The target is a nucleotidyltransferase substrate binding protein from Aquificota.

Target sequence: MAYRERFLKKLDQTKRAFEKLKEIENLKDELDEEILYEVAAKRFEYTFETLWKTLKLYLQKQGIECNSPLRCFKEFYKIAKLNPKYEEHVPKIIRLRNEVVHIYDFQTAKFIYDNLEKVVIPVFQEILNKLRQEDLP

Starting minibinder sequence: SEAEENERNRRKLIALVLLIGTAVEGGDADIAKKDVGEYKRRFEKLVREAKYPPPKLVAIAEDNLRQFEEIIKEHEEEEAEEEKENQ

Folding the sequences together gives this model.
């Protein structure tokens, strides 16, 4: 009961963050580049963090322990049998997250922004679609 | 120019409102704990540097920071409950 409620709450938080991340495209003509990239990088960071913690909760229910984003993504891709094409992007996404955490600057934010459409969003969308199917009793 | 710089500072305040709003929607407490001090510092700096910051925008930023702190509190309460259940 409490475990299921924590998972569903975290999943909902991740879905809301992901919708905000996808909305970055709508802001590109309304914001200066510096602001656009900073908002994009932070939305990526928030979505990434809530997503991997959601995966951690899901995997715990499956009897699988993971204590890092890389481990949680790898274990989830293994059991969920997701598209190998998108799985190839996971190392790059982990690198993007590590860069924003350790070295935050304009170039790092721009690099994240440039990778949203083709790398980040497709992977996050696939994972969330699969989690949505799995969240039924 | 001063006018151009004041307008840039106003835009940075708008960006800060957007950033805090993202955190409220996303709700990740660990990032919120990491970011709240930085967001408060940036808020105070931007308000101080703007000649007359828009009162409504300032109020929105302050409210978002309060919601940010509430997310942190809720998460700490959930962690405390989880620890009791696992003991």
């Amino acid at each position: 009961m409490a475990y299921r409620e924590r998972f569903l709450k975290k999943l909902d938080q991740t879905k809301r963050a992901f919708e905000k991340l996808k909305e970055i495209e709508n802001l590109k003509d309304e914001l200066d580049e510096e602001i656009l990239y900073e908002v994009a990088a932070k939305r990526f960071e928030y979505t990434f963090e809530t997503l991997w913690k959601t995966l951690k909760l899901y995997l715990q229910k499956q009897g699988i322990e993971c204590n890092s984003p890389l481990r949680c993504f790898k274990e989830f891709y293994k059991i969920a049998k997701l598209n190998p094409k998108y799985e190839e992007h996971v190392p790059k996404i982990i690198r993007l997250r590590n860069e924003v955490v350790h070295i935050y600057d304009f170039q790092t934010a721009k690099f994240i922004y440039d990778n949203l459409e083709k790398v980040v969003i497709p992977v996050f969308q696939e994972i969330l679609n699969k989690l949505r199917q799995e969240d039924l009793p | 120019s001063e006018a151009e710089e004041n307008e840039r500072n106003r835009r940075k305040l708008i960006a800060l409102v957007l950033l805090i709003g993202t955190a409220v929607e996303g709700g990740d407490a660990d990032i919120a704990k990491k970011d709240v001090g930085e967001y408060k510092r940036r808020f105070e700096k931007l308000v101080r540097e703007a000649k007359y910051p828009p009162p409504k925008l300032v109020a929105i930023a302050e409210d978002n920071l309060r919601q940010f702190e509430e997310i942190i509190k809720e998460h700490e309460e959930e962690e405390a409950e989880e620890e009791k259940e696992n003991q």

All structures and binding effects here are computed, and only experiments could confirm them.

What happens with D35L, when the binder's Asp35, on helix 2, forms a salt bridge with target Lys42 and a hydrogen bond to target Tyr46? The change is predicted to weaken binding greatly compared with the starting design, which remains our reference, the best design so far. The variant cannot be placed reliably on the target, but the likely problem is that leucine offers neither charge nor a hydrogen-bonding side chain.

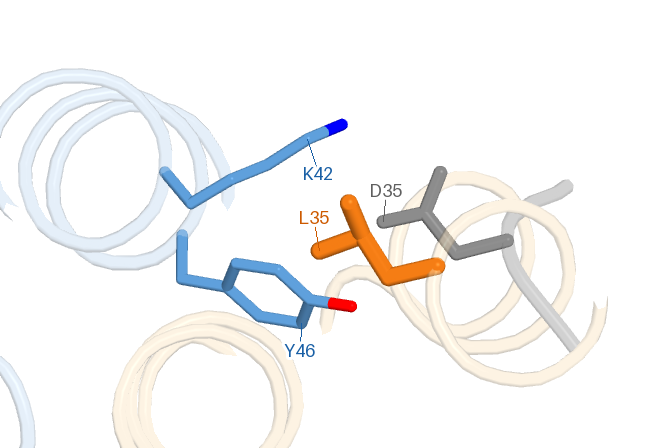
D35L laid onto the reference pose, with the old side chain gray, the new one orange, and target Lys42 and Tyr46 blue. In every panel, a dashed line is a polar contact in that particular model; the text follows the consensus of the predictions, so the two can differ.

How about D28K, in the binder loop where Asp28 rests against target Thr50 and pairs with target Lys53? This is predicted to be damaging and is set aside. Its bound arrangement is uncertain, though a positive charge would plausibly repel the lysine that aspartate attracts.

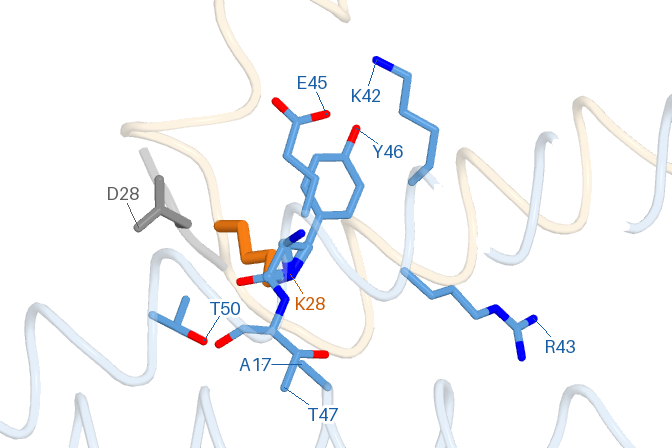
D28K, with target residues including Tyr46, Thr47 and Thr50.

What does D35Q do, putting an amide in place of the binder carboxylate that holds target Lys42 and Tyr46? It is predicted to weaken binding sharply, so Asp35 stays. No dependable pose emerges. Since glutamine can still form hydrogen bonds, this round and the leucine round together suggest that aspartate's charge, perhaps with its short reach, is what matters.

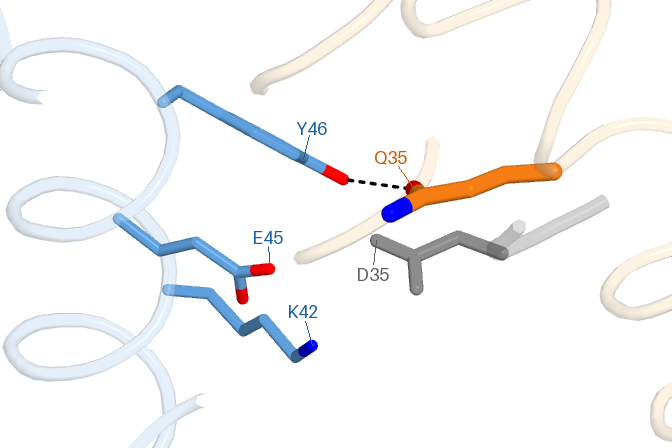
D35Q beside target Lys42, Glu45 and Tyr46.

On binder helix 1, Leu19 lies against target Glu38, Val39 and Lys42, so what should we expect from L19R? The change is predicted to be severely damaging, and the reference keeps leucine. Without a trustworthy pose we can only infer that a long, charged side chain suits this patch of valine and side-chain carbons poorly, despite the nearby glutamate.

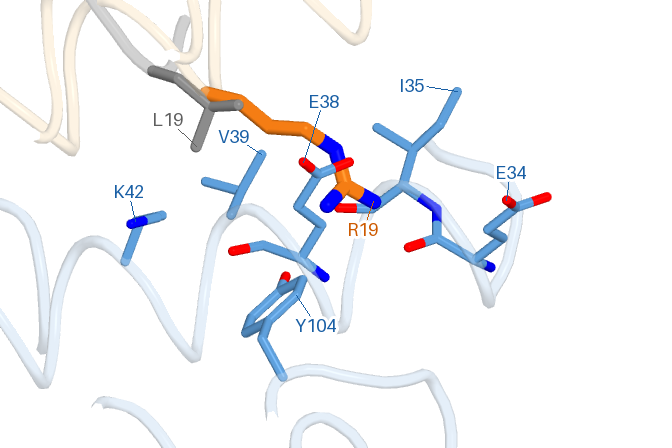
L19R laid onto the reference pose, near target Glu38, Val39 and Lys42.

Does E74N matter, given that Glu74 on binder helix 3 has no lasting contact with the target? It is predicted to be tolerated, with no real gain, and is not kept. Asparagine makes no consistent contact either, which probably explains the indifference.

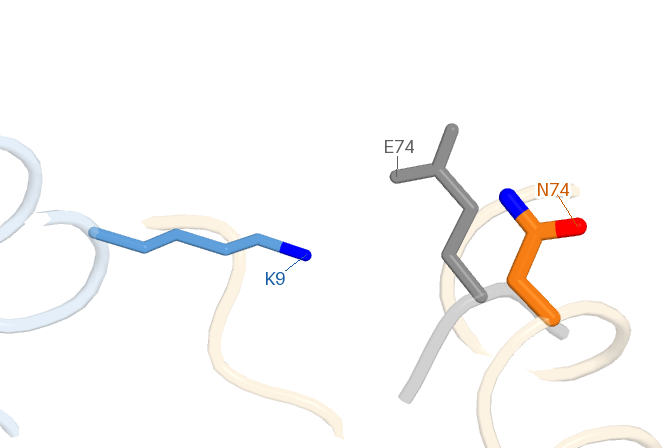
E74N, shown with target Lys9.

What follows from R11K, where Arg11 on binder helix 1 leans on target Asp32 and forms a salt bridge with it? This round is predicted to strengthen binding greatly, and the variant becomes the reference. Lysine keeps the same packing and salt bridge, so the contacts do not explain the size of the gain.

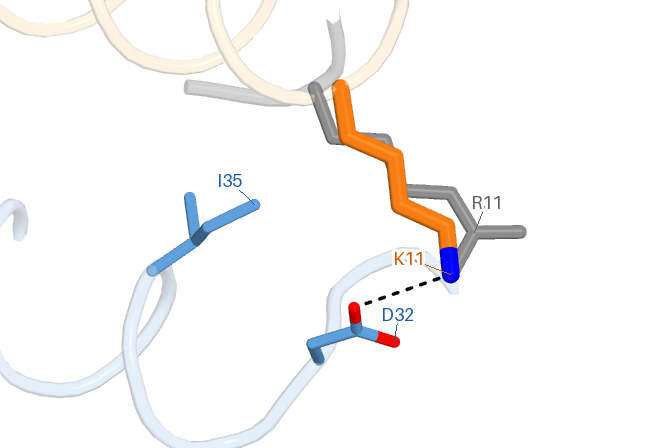
R11K with target Asp32 and Ile35.

With Lys11 in place, how does T22L fare, when binder Thr22 hydrogen-bonds to target Arg43 and nestles against both it and target Tyr46? Binding is predicted to weaken greatly, and threonine stays. The complex is too uncertain to show new contacts. Leucine removes a hydroxyl and adds bulk, and either could be responsible.

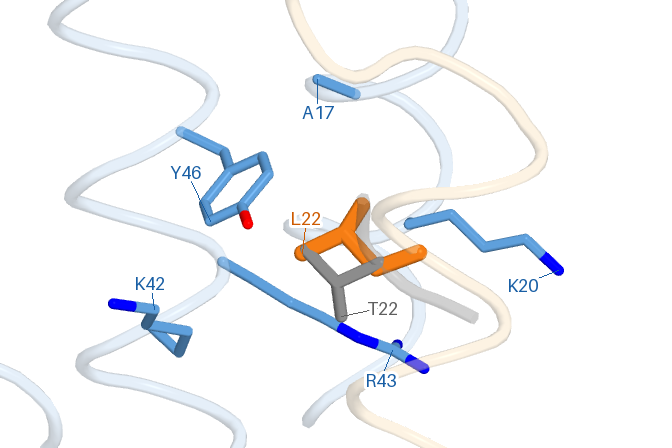
T22L amid target Lys20, Arg43 and Tyr46.

Binder Ala15 touches target Ile35 from helix 1, so what comes of A15W? It is predicted to be highly damaging and is dropped. Tryptophan reaches target Glu34, Ile35 and Glu38 and hydrogen-bonds to the last, but binder Asp28 loses its packing against target Glu49 and Lys53. The large ring may shift the binder, gaining local contacts at the expense of the overall fit.

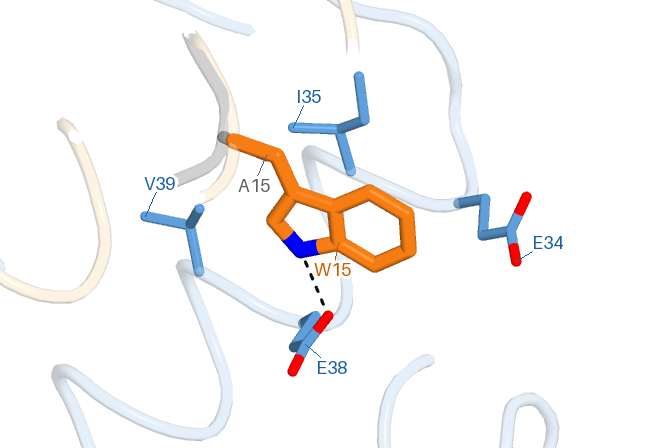
A15W with target Glu34, Ile35, Glu38 and Val39.

And G26V, at the end of binder helix 1, where Gly26 only grazes target Gln13, Arg16, Ala17 and Thr50? The change is predicted to be strongly advantageous and joins Lys11 in the reference. Valine sits against target Ala17, and its backbone hydrogen-bonds to target Arg16. Binder Thr22 and Glu25 gain packing against target Lys20 and Arg16 respectively, and the backbone of binder Gly27 bonds to target Gln13. Binder Asp28 gives up its contacts with target Glu49 and Lys53, salt bridge included. Valine probably fills spare room and steadies a segment that glycine leaves flexible.

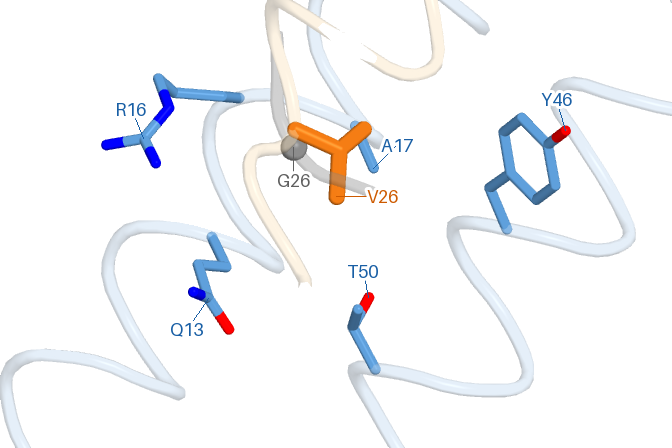
G26V among target Gln13, Arg16, Ala17, Tyr46 and Thr50.

Back where binder Ala15 meets target Ile35, what does A15L bring? Predicted binding is essentially unchanged, so alanine stays. Leucine touches target Glu38 as well as Ile35, suggesting that the site has room for moderate bulk without rewarding it.

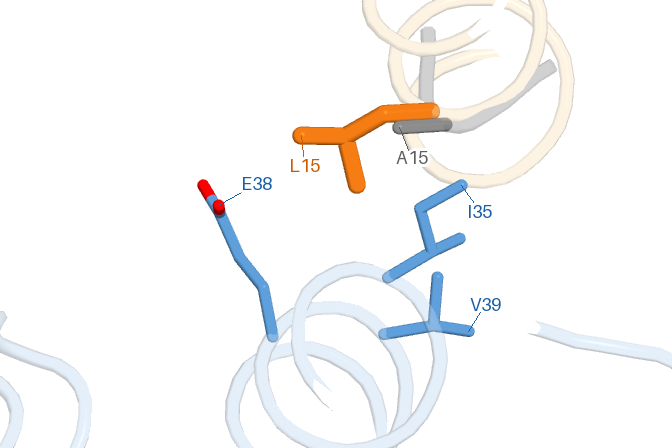
A15L beside target Ile35, Glu38 and Val39.

What about V26E, given that binder Val26 contacts target Ala17 and bonds through its backbone to target Arg16? It is predicted to weaken binding greatly, and the reference stands. Glutamate lies against target Ala17 and Tyr46 but lacks the backbone bond. Binder Glu25 gains a salt bridge to target Lys20, while binder Thr22, Glu25 and Asp28 lose packing against target Lys20, Arg16 and Thr50 respectively. Partly burying a charge here is the likely cost.

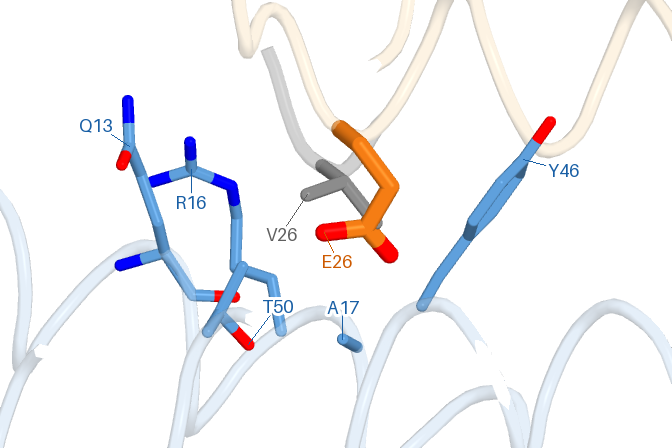
V26E with target residues including Arg16, Ala17 and Tyr46.

Binder Ile14 just brushes target Leu31, so how does I14V turn out? It is predicted to be neutral and is not carried forward. Valine makes the same glancing contact, so the missing methyl group presumably contributes little.

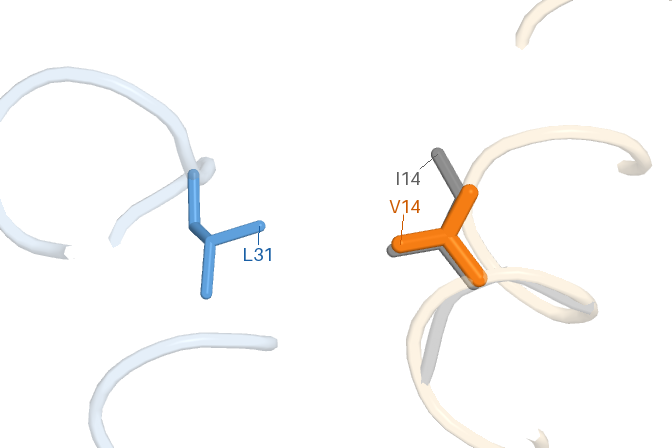
I14V near target Leu31.

What happens when V26I enlarges the binder valine that rests on target Ala17 and shares a backbone bond with target Arg16? The change is predicted to be tolerated without improving on valine, which stays. Isoleucine preserves those interactions and also reaches target Gln13 and Tyr46, while binder Glu25 loses its packing against target Arg16. Either branched, nonpolar side chain seems to fill the space adequately.

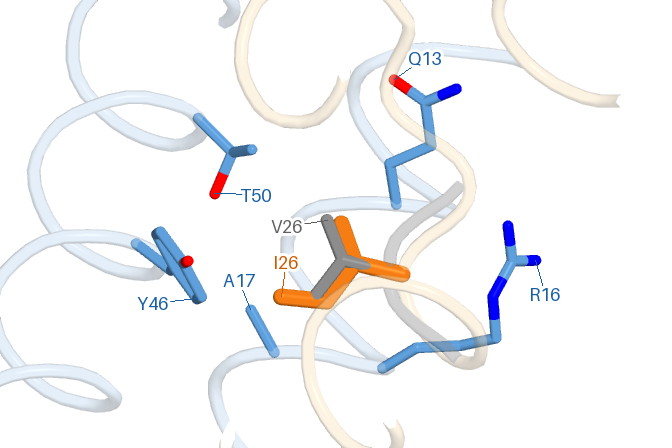
V26I among target Gln13, Arg16, Ala17 and Tyr46.

How does the interface respond to E25A, when binder Glu25 lies along target Arg16 and Lys20 and its backbone hydrogen-bonds to that arginine? Binding is predicted to stay about level, and the reference is unchanged. Alanine loses the packing but retains the backbone bond, which suggests that the main chain does the useful work here.

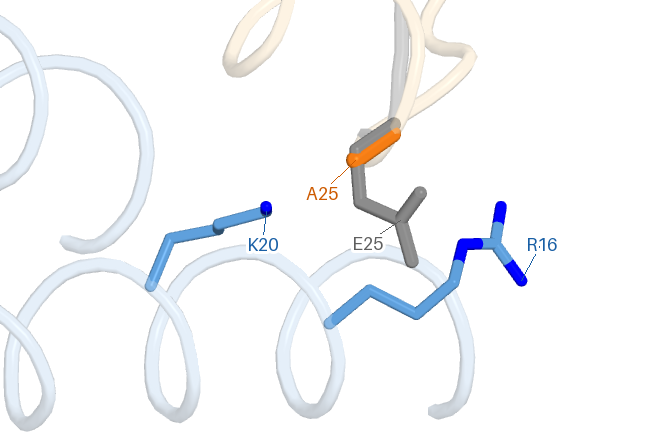
E25A with target Arg16 and Lys20.

What would you expect of V26D, which puts a short acid where binder Val26 meets target Ala17 and, through its backbone, target Arg16? It is predicted to be severely damaging and is discarded. No reliable bound structure is available. As with glutamate, a carboxylate probably pays heavily for shedding water in a spot that suits nonpolar groups.

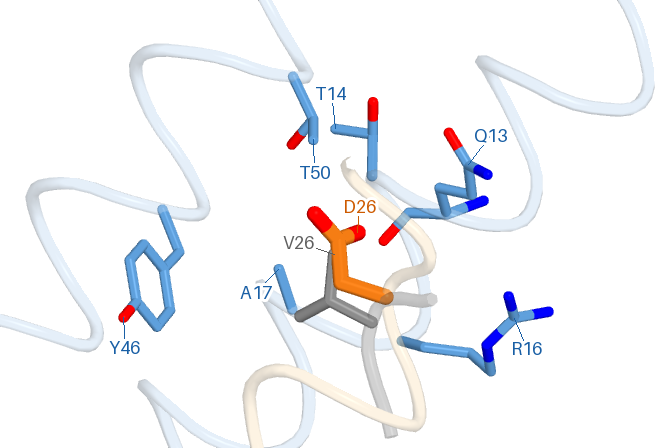
V26D laid onto the reference pose, near target Gln13, Arg16, Ala17 and Tyr46.

Binder Thr22 now touches target Lys20, Arg43 and Tyr46 and hydrogen-bonds to the arginine, so what does T22A do? It is predicted to be tolerated, though with no advantage, and threonine remains. Alanine keeps only the packing against target Arg43. The hydrogen bond therefore looks dispensable, and leucine's earlier penalty more likely comes from its size.

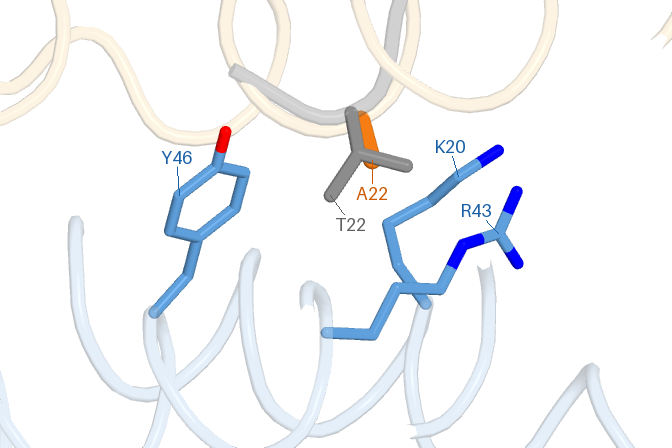
T22A beside target Lys20, Arg43 and Tyr46.

What of A23F, on binder helix 1, where Ala23 sits against target Tyr46? The change is predicted to weaken binding and is not adopted. Phenylalanine still contacts that tyrosine, and binder Tyr39 gains a hydrogen bond to it. Binder Val26 and Asp28 now reach target Gln13, and binder Ile31 reaches target Glu49. However, binder Glu25 and Asp35 lose packing against target Arg16 and Tyr46 respectively. The ring may crowd its neighbours, although these mixed shifts do not settle the cause.

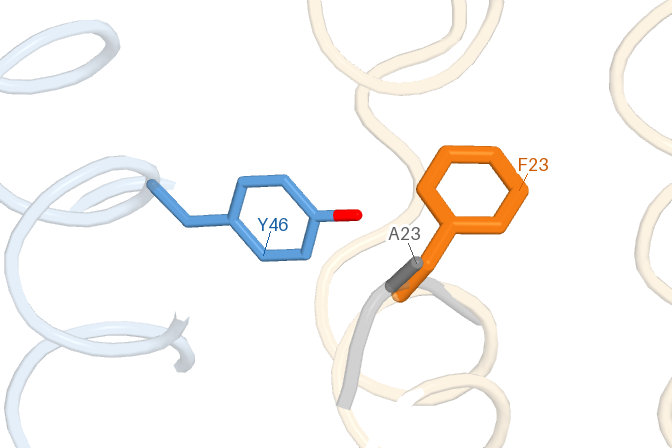
A23F with target Tyr46.

The best design in the series carries R11K and G26V and is predicted to bind far more strongly than the start.

Its sequence is: SEAEENERNRKKLIALVLLIGTAVEVGDADIAKKDVGEYKRRFEKLVREAKYPPPKLVAIAEDNLRQFEEIIKEHEEEEAEEEKENQ

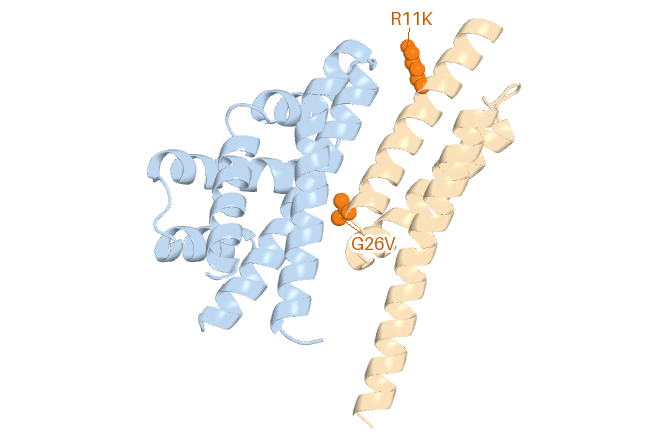
The final complex, with the target pale blue, the binder pale orange, and the side chains changed by R11K and G26V as orange spheres.

So what does this target want from a binder? The predictions favor helix 1 laying nonpolar side chains along the target's helices, with Ala15 on target Ile35, Leu18 and Leu19 around target Val39, and Ala23 on target Tyr46. They prefer lysine to arginine at binder position 11, opposite target Asp32, and valine or isoleucine at position 26, against target Ala17. Backbone hydrogen bonds from binder positions 25 to 27 fasten that end to target Arg16 and Gln13.

They also favor aspartate at binder position 35, facing target Lys42 and Tyr46, and at position 28, which pairs with target Lys10 in the final model. Binder Asp30, Lys34 and Arg42 add salt bridges to target Lys53, Glu45 and Glu38 respectively, though no round tests them. Binder positions 14, 25 and 74 accept the smaller residues tried, and position 22 takes threonine or alanine. What the predictions disfavor on the binder is too much bulk at 15, 22 or 23, arginine at 19, an acid at 26, a reversed charge at 28, and losing the carboxylate at 35.